The target is a bacterial molybdopterin synthase catalytic subunit.

Target sequence: MEWVATSRGSYHVDLTHDAIDLGALAAAVTDPSCGAIVLFVGTTREHNEGRRVVHLEYEAYEEMALSEMAKIAQAALERWTIHRIAIAHRLGTVPLGEASVVIAVSAPHRADGFSGARFAIDELKRTVPIWKKEIFEGGEVWIGLQGASPGSS

Starting minibinder: MSKEELKKKVREIIEEFFKDRPEQKALYNNFMEYIENAGKESLKELLKFAERMKKKYFGFDLLDY

The predicted pose of the binder on its target:
């Protein structure tokens, strides 16, 4: 696990096709100077829009996604008193109930921990080129038209 | 294909993808900045990715945590 040190704290960002190890991330941000560890875990919901989801698929433009995730982590460290922040996102097939994303933040005090974690997930959703596709029960894939119009086919 | 031809082609696909997604303006701006500063090999990889997105009729959505 590689950490990038800054003058304000350190961060780790990762894109992985493997299951995210929650315990490892929590342990990696632990420090005696910190009274709080905050974890955000994004997981697959069983139902969406009345249909039962079986799993999610995630794609990313990986080099840009990692760069943008690093910027988010750096911004969090600049804005709040945070010891460590980790952002890990899983790509490929993510089974129902498993984590798609984990953000782990350690801070001396809980307010900065919550603020950093909230900021990180909100910015990841807004600025990072990661997309999901929901696979539904019944053998059908939910397909939306993107970049197509009825007159272009 | 030259670096400038790659930039133009990639920019066109990305612009088309985002034209109906105004809520994703921050991501669009990040892509445009990336394209302007990318080397030729990075542009080739982005073109492959953009063409894959364009070809698929997928329910790929915004992150939703």
């Amino acid at each position: 696990m590689e950490w990038v040190a800054t003058s304000r704290g350190s961060y780790h960002v990762d894109l992985t096709h493997d299951a995210i190890d929650l315990g490892a991330l929590a342990a990696a941000v632990t420090d005696p100077s910190c009274g709080a560890i905050v974890l955000f875990v994004g997981t697959t919901r069983e139902h969406n829009e009345g249909r039962r989801v079986v799993h999610l698929e995630y794609e990313a433009y990986e080099e840009m996604a990692l760069s943008e995730m690093a910027k988010i982590a750096q911004a969090a460290l600049e804005r709040w008193t945070i010891h460590r922040i980790a952002i890990a996102h899983r790509l490929g097939t993510v089974p129902l109930g498993e984590a798609s994303v984990v953000i782990a933040v350690s801070a001396p005090h809980r307010a900065d921990g919550f603020s950093g974690a909230r900021f990180a997930i909100d910015e990841l959703k807004r600025t990072v080129p990661i997309w999901k596709k929901e696979i539904f029960e019944g053998g059908e894939v939910w397909i939306g038209l993107q970049g197509a119009s009825p007159g272009s086919s | 294909m030259s670096k400038e031809e790659l930039k133009k082609k990639v920019r066109e696909i990305i612009e088309e993808f985002f034209k109906d997604r105004p809520e994703q303006k921050a991501l669009y701006n990040n892509f445009m900045e990336y394209i302007e500063n990318a080397g030729k090999e990075s542009l080739k990889e982005l073109l492959k990715f953009a063409e894959r997105m364009k070809k698929k009729y997928f329910g790929f959505d915004l992150l939703d945590y």

All structures and binding changes described here are computed predictions, not measurements.

The first mutant carries F60→W and L62→R, at binder loop positions with no steady hold on the target. Relative to the starting design, the pair seems to favor complex formation. W60 lies across target strand residues E57–E59 and W131–K133, while R62 rests on target W131 and hydrogen-bonds to the backbone of K125, V128 and I130. A broad indole and a long hydrogen-bond donor probably anchor the loop together. This becomes the parent, the design on which further swaps are made.

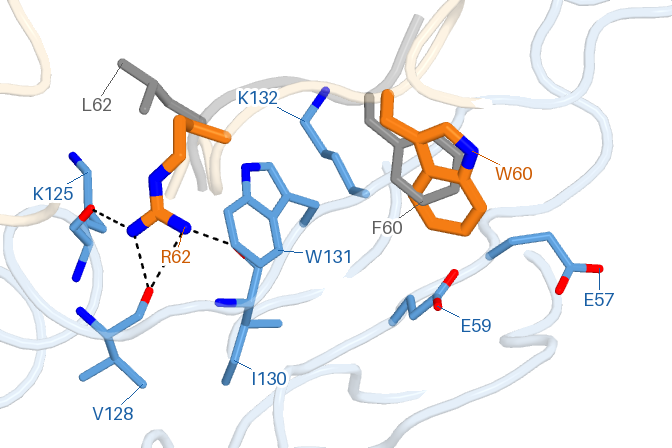
F60→W and L62→R (old side chains gray, new orange) beside target E57, E59, K125, V128 and I130–K132 (blue). Only one of the repeated predictions is pictured each time, with dashes for its possible hydrogen bonds; some don't hold up in repeat predictions, and the text doesn't count them.

R62→A and L63→F replace that arginine and a leucine touching target Y58, H89, L124, K125 and I130. This mutant is predicted to bind less avidly than the parent. Neither new residue keeps a steady contact, the binder shifts, and its W60 leaves target E57–E59, suggesting that the loop's anchors depend on one another.

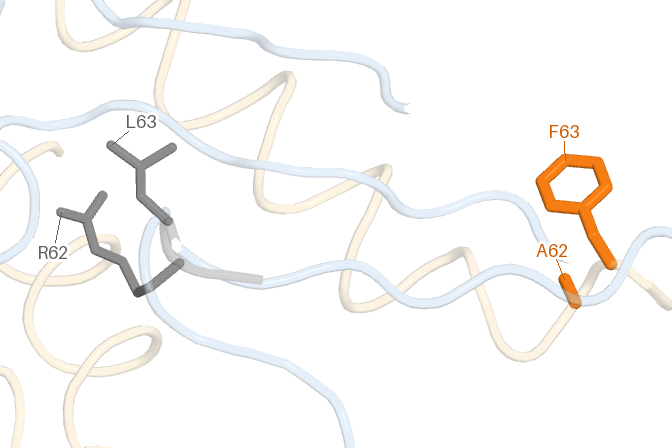
R62→A and L63→F, with the parent overlaid on the new pose.

R21→M and W60→H change an unengaged loop residue and the tryptophan spanning the target's strands. If tested, the mutant should come out behind the parent. H60 finds no stable partner, M21 only grazes target L145, and the binder moves, losing hydrogen bonds from its D61 and R62. Histidine may be too small and polar to replace the indole.

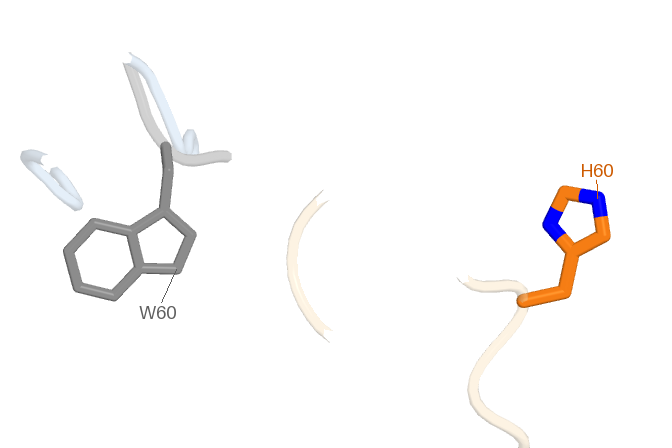
W60→H, with the parent overlaid on the new pose.

W60→M and D61→S alter the same tryptophan and its neighbor, whose backbone pairs with that of target K132. The modelled complex seems more loosely bound. The binder repositions, with M60 against target V141 and I143, S61 disengaged and R62 stripped of its bonds to the target backbone. A flexible hydrophobe apparently cannot stand in for the flat ring.

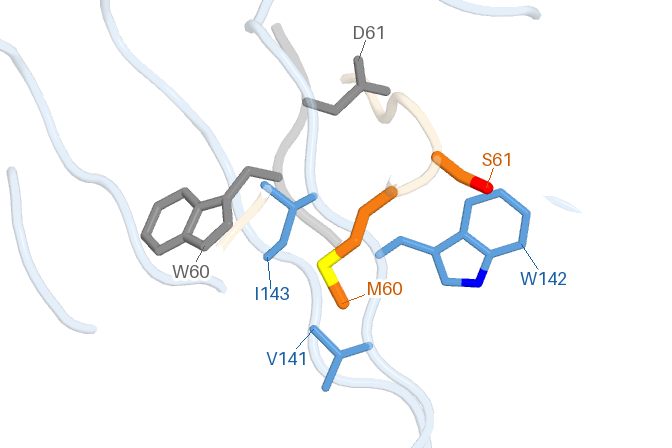
W60→M and D61→S near target V141, W142 and I143, with the parent overlaid on the new pose.

D61→S is next paired with N30→A, at a helix 2 site that hydrogen-bonds to target E68 and the T127 backbone. Swap these in and the design ends up a stronger predicted binder. A30 only brushes target M64, E68 and T127, and S61 keeps the backbone pairing with target K132. Binder L27 gains a backbone bond to target R126, and binder E33 a salt bridge to target K71. The smaller alanine may let the helix settle, though neither swap is tested alone. Both are carried forward.

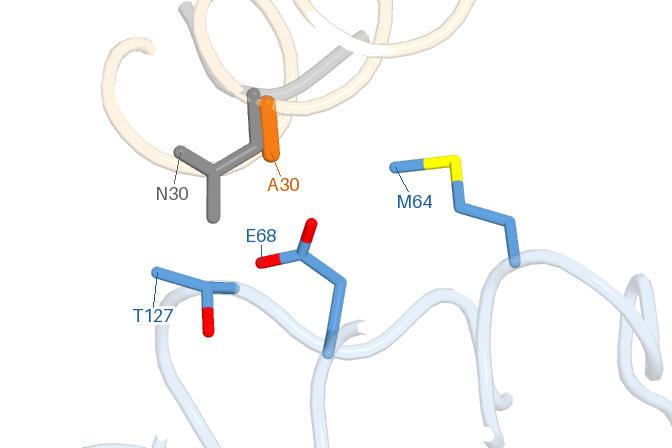
N30→A beside target M64, E68 and T127.

F31→V, Y57→M and S61→W replace a ring seated on target M64, P129 and W131, a tyrosine skimming target E59, and the serine paired with target K132. Predicted binding deteriorates sharply versus the parent. On the target, V31 reaches only M64, M57 meets W142, and W61 trades K132 for a glancing touch of P150. Lost hydrophobic packing and lost backbone pairing could both contribute.

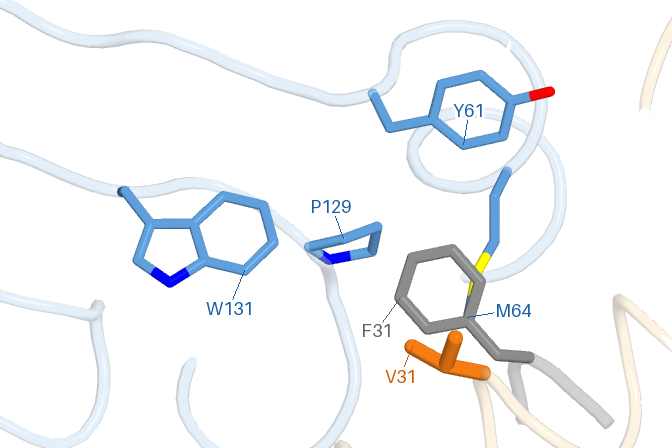
F31→V beside target Y61, M64, P129 and W131.

L27→E and L63→A change two leucines, the first against target T127 and P129, the second against target Y58, H89 and I130. Relative to the parent, they seem to strongly disfavor complex formation. E27 retains only target T127. A63 still meets target Y58 and bonds to the I130 backbone, but binder D64 and Y65 lose contacts. Charge at one site and lost bulk at the other probably undermine nonpolar packing.

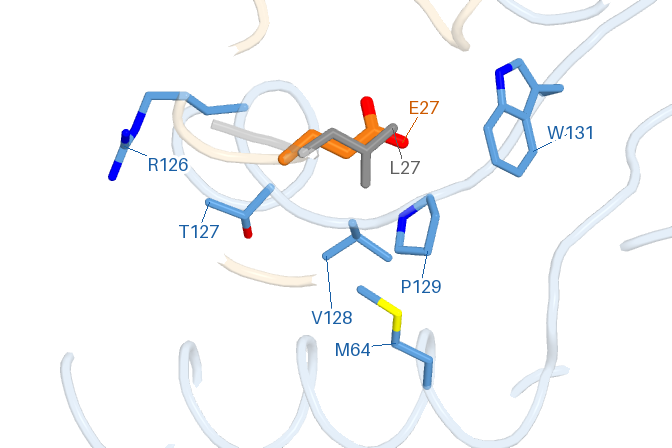
L27→E beside target M64, R126–P129 and W131.

Y34→F, G59→E and W60→Y involve a tyrosine hydrogen-bonded to target Y61 and E63, a glycine grazing target K132–E134 and I143, and the strand-spanning tryptophan. If tested, this mutant should come out about level with the parent, which stays. F34 keeps its packing without the hydrogen bonds. Binder E59 forms a salt bridge with target K133, while Y60 hydrogen-bonds to target E59 and covers W131–K133. These polar links may offset the smaller ring.

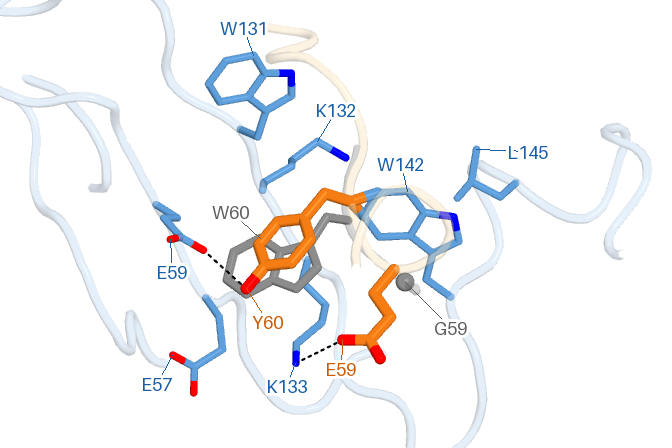
W60→Y and G59→E beside target E57, E59, W131–K133, W142 and L145.

The next mutant repeats Y34→F and W60→Y but leaves binder G59 alone. The modelled complex seems far more loosely bound than the parent's. F34 packs as before, yet Y60 now barely reaches target K133. The comparison isolates G59→E, whose salt bridge likely holds a tyrosine-bearing loop in place.

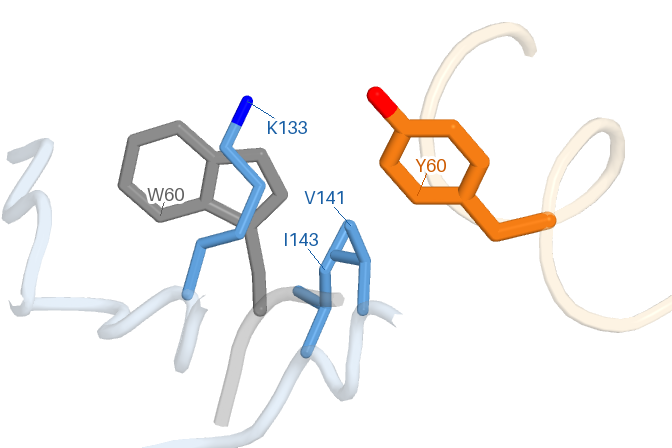
W60→Y near target K133, V141 and I143, with the parent overlaid on the new pose.

F49→H and W60→M replace a helix 3 ring lying on target A60, Y61 and W131, along with the loop tryptophan. With these swaps, the design is predicted to end up a much weaker binder. H49 keeps only target Y61, M60 has no lasting contact, and the binder shifts. Removing hydrophobic rings from two sites around target W131 probably unseats it.

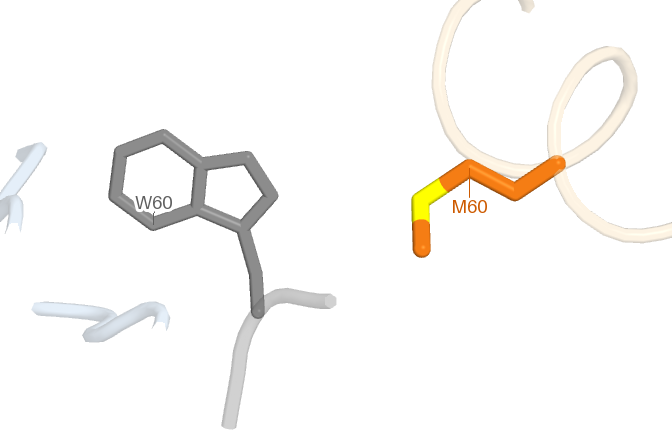
W60→M, with the parent overlaid on the new pose.

Y34→F and Y57→M change the tyrosine bonded to target Y61 and E63 and the one skimming target E59. Computed binding holds roughly steady versus the parent, and neither swap is kept. F34 still lies against target Y61, E63 and M64, and M57 meets target W131. The ring at binder position 34 appears to matter more than its hydroxyl.

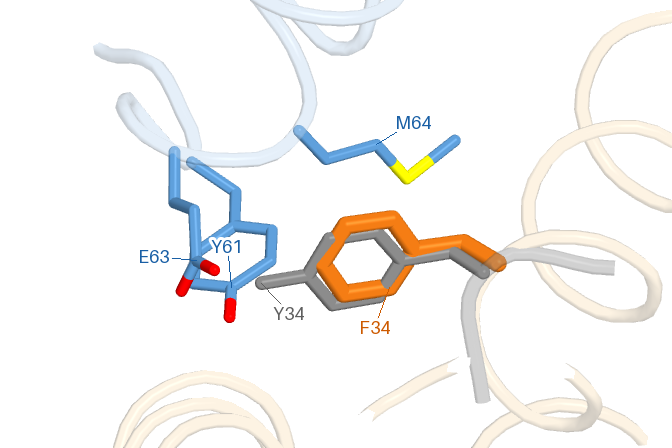
Y34→F beside target Y61, E63 and M64.

R52→N and Y65→H replace an arginine salt-bridged to target E59 and the terminal tyrosine, which nestles among target F40, G42, S100, V101, I121 and K125 and hydrogen-bonds to H89. Relative to the parent, the pair seems to disfavor complex formation. Neither replacement engages the target steadily. Asparagine lacks the charge and reach, and histidine may fill the largely nonpolar site poorly, but their shares cannot be separated.

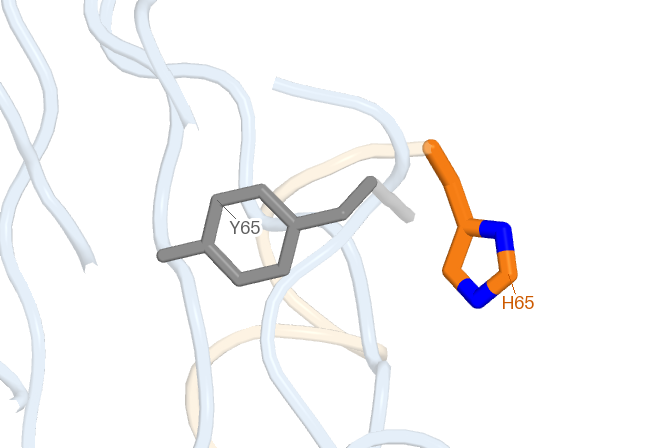
Y65→H, with the parent overlaid on the new pose.

F31→Y and F58→L alter the ring on target M64, P129 and W131 and a loop residue brushing target K133. This mutant is expected to bind far less avidly than the parent. Y31 loses target W131, and L58 just grazes target I143. The added hydroxyl may be unwelcome in this hydrophobic patch, although the loop swap could contribute.

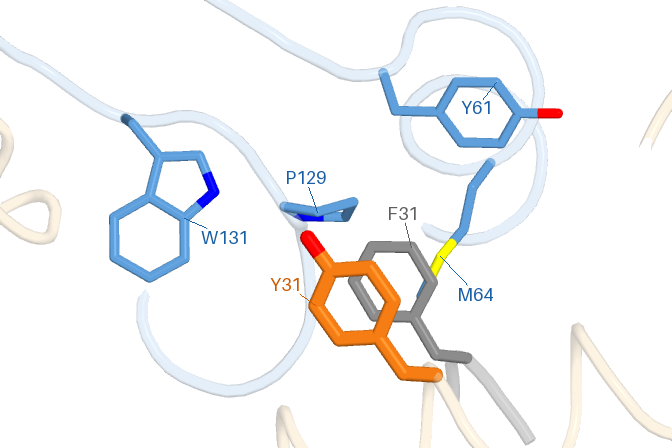
F31→Y beside target Y61, M64, P129 and W131.

Y34→F now comes with E45→S and G59→N, where the glutamate lightly touches target Y61 and the glycine grazes target K132–E134 and I143. If tested, the mutant should come out ahead of the parent. F34 preserves the ring packing, S45 hydrogen-bonds to target Y61, and N59 stays peripheral. Since Y34→F brings no gain in earlier combinations, the serine's bond is a plausible but unproven explanation. All three swaps enter the parent.

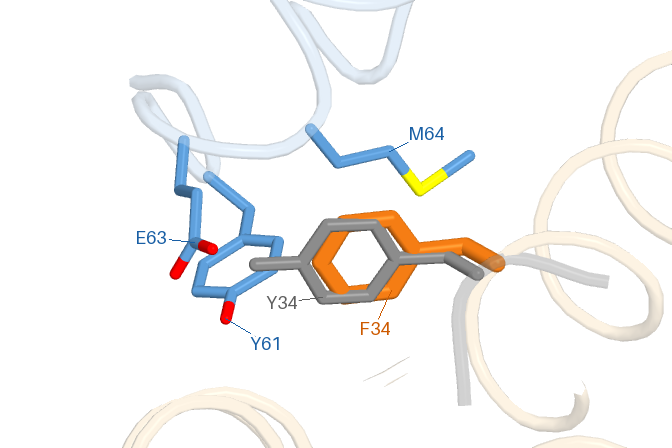
Y34→F beside target Y61, E63 and M64.

A26→G and F58→P replace a helix 2 alanine resting on target R126 and a loop phenylalanine now barely reaching target G144. The modelled complex seems more tightly bound, and both swaps are kept. G26 only skims target R126 and T127, and P58 has no steady partner, so their own contacts do not explain the gain. Proline may shape the loop, where L63 and D64 gain packing against target K125 and K132, respectively.

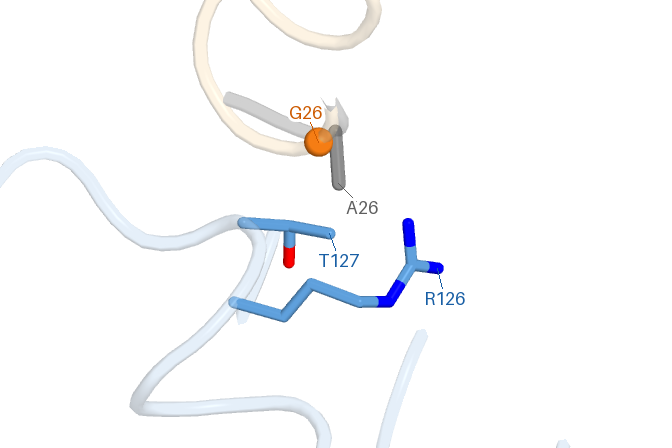
A26→G beside target R126 and T127.

F49→Y and S61→Q change the ring on target Y61 and W131 and a serine that now bonds to target K132 through both backbone and side chain. With them, the design ends up a weaker predicted binder. Y49 adds contact with target A60, and Q61 keeps the backbone pairing and bonds to target E134, while binder D64 loses its packing on target K132. The cause is unclear, though serine's short-range bonds may be hard to replace.

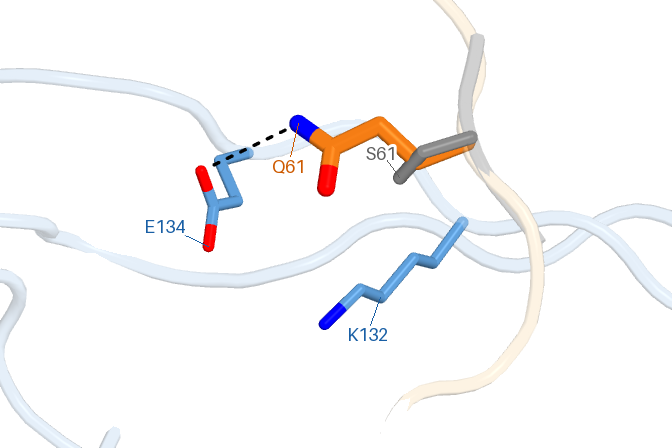
S61→Q beside target K132 and E134.

The best design carries A26→G, N30→A, Y34→F, E45→S, F58→P, G59→N, F60→W, D61→S and L62→R. It is predicted to bind far better than the start, with a confidently modelled interface.

Final sequence: MSKEELKKKVREIIEEFFKDRPEQKGLYNAFMEFIENAGKESLKSLLKFAERMKKKYPNWSRLDY

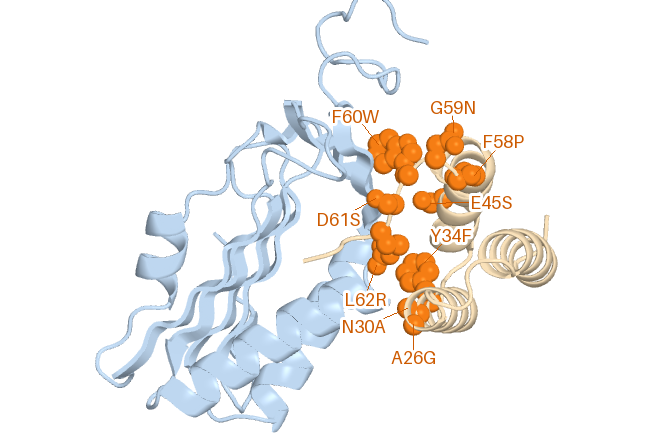
The final complex, with the target pale blue, the binder pale orange and side chains that differ from the start as orange spheres.

The predictions favor a binder whose C-terminal loop grips the target's strands. Binder position 60 wants tryptophan across target E57–E59 and W131–K133; tyrosine holds level only alongside G59→E. The favored loop continues with serine at 61 pairing with target K132, arginine at 62 bonding to the target backbone, leucine at 63 against target Y58 and I130, and tyrosine at 65 near target F40 and H89.

On the binder's helices, the predictions favor nonpolar L27, F31, F34 and F49 over target Y61, M64, P129 and W131, with small residues at binder positions 26 and 30. Polar partners complete the interface: binder S45 for target Y61, binder E33 for target K71, and binder R52 and K56 for target E59. They argue against histidine or methionine at binder position 60, shrinking 31, 52, 62 or 65, replacing the leucine at 63, enlarging 61, and adding polarity at 27, 31 or 49. Because the swaps come in combinations, most of these single-position preferences remain inferences.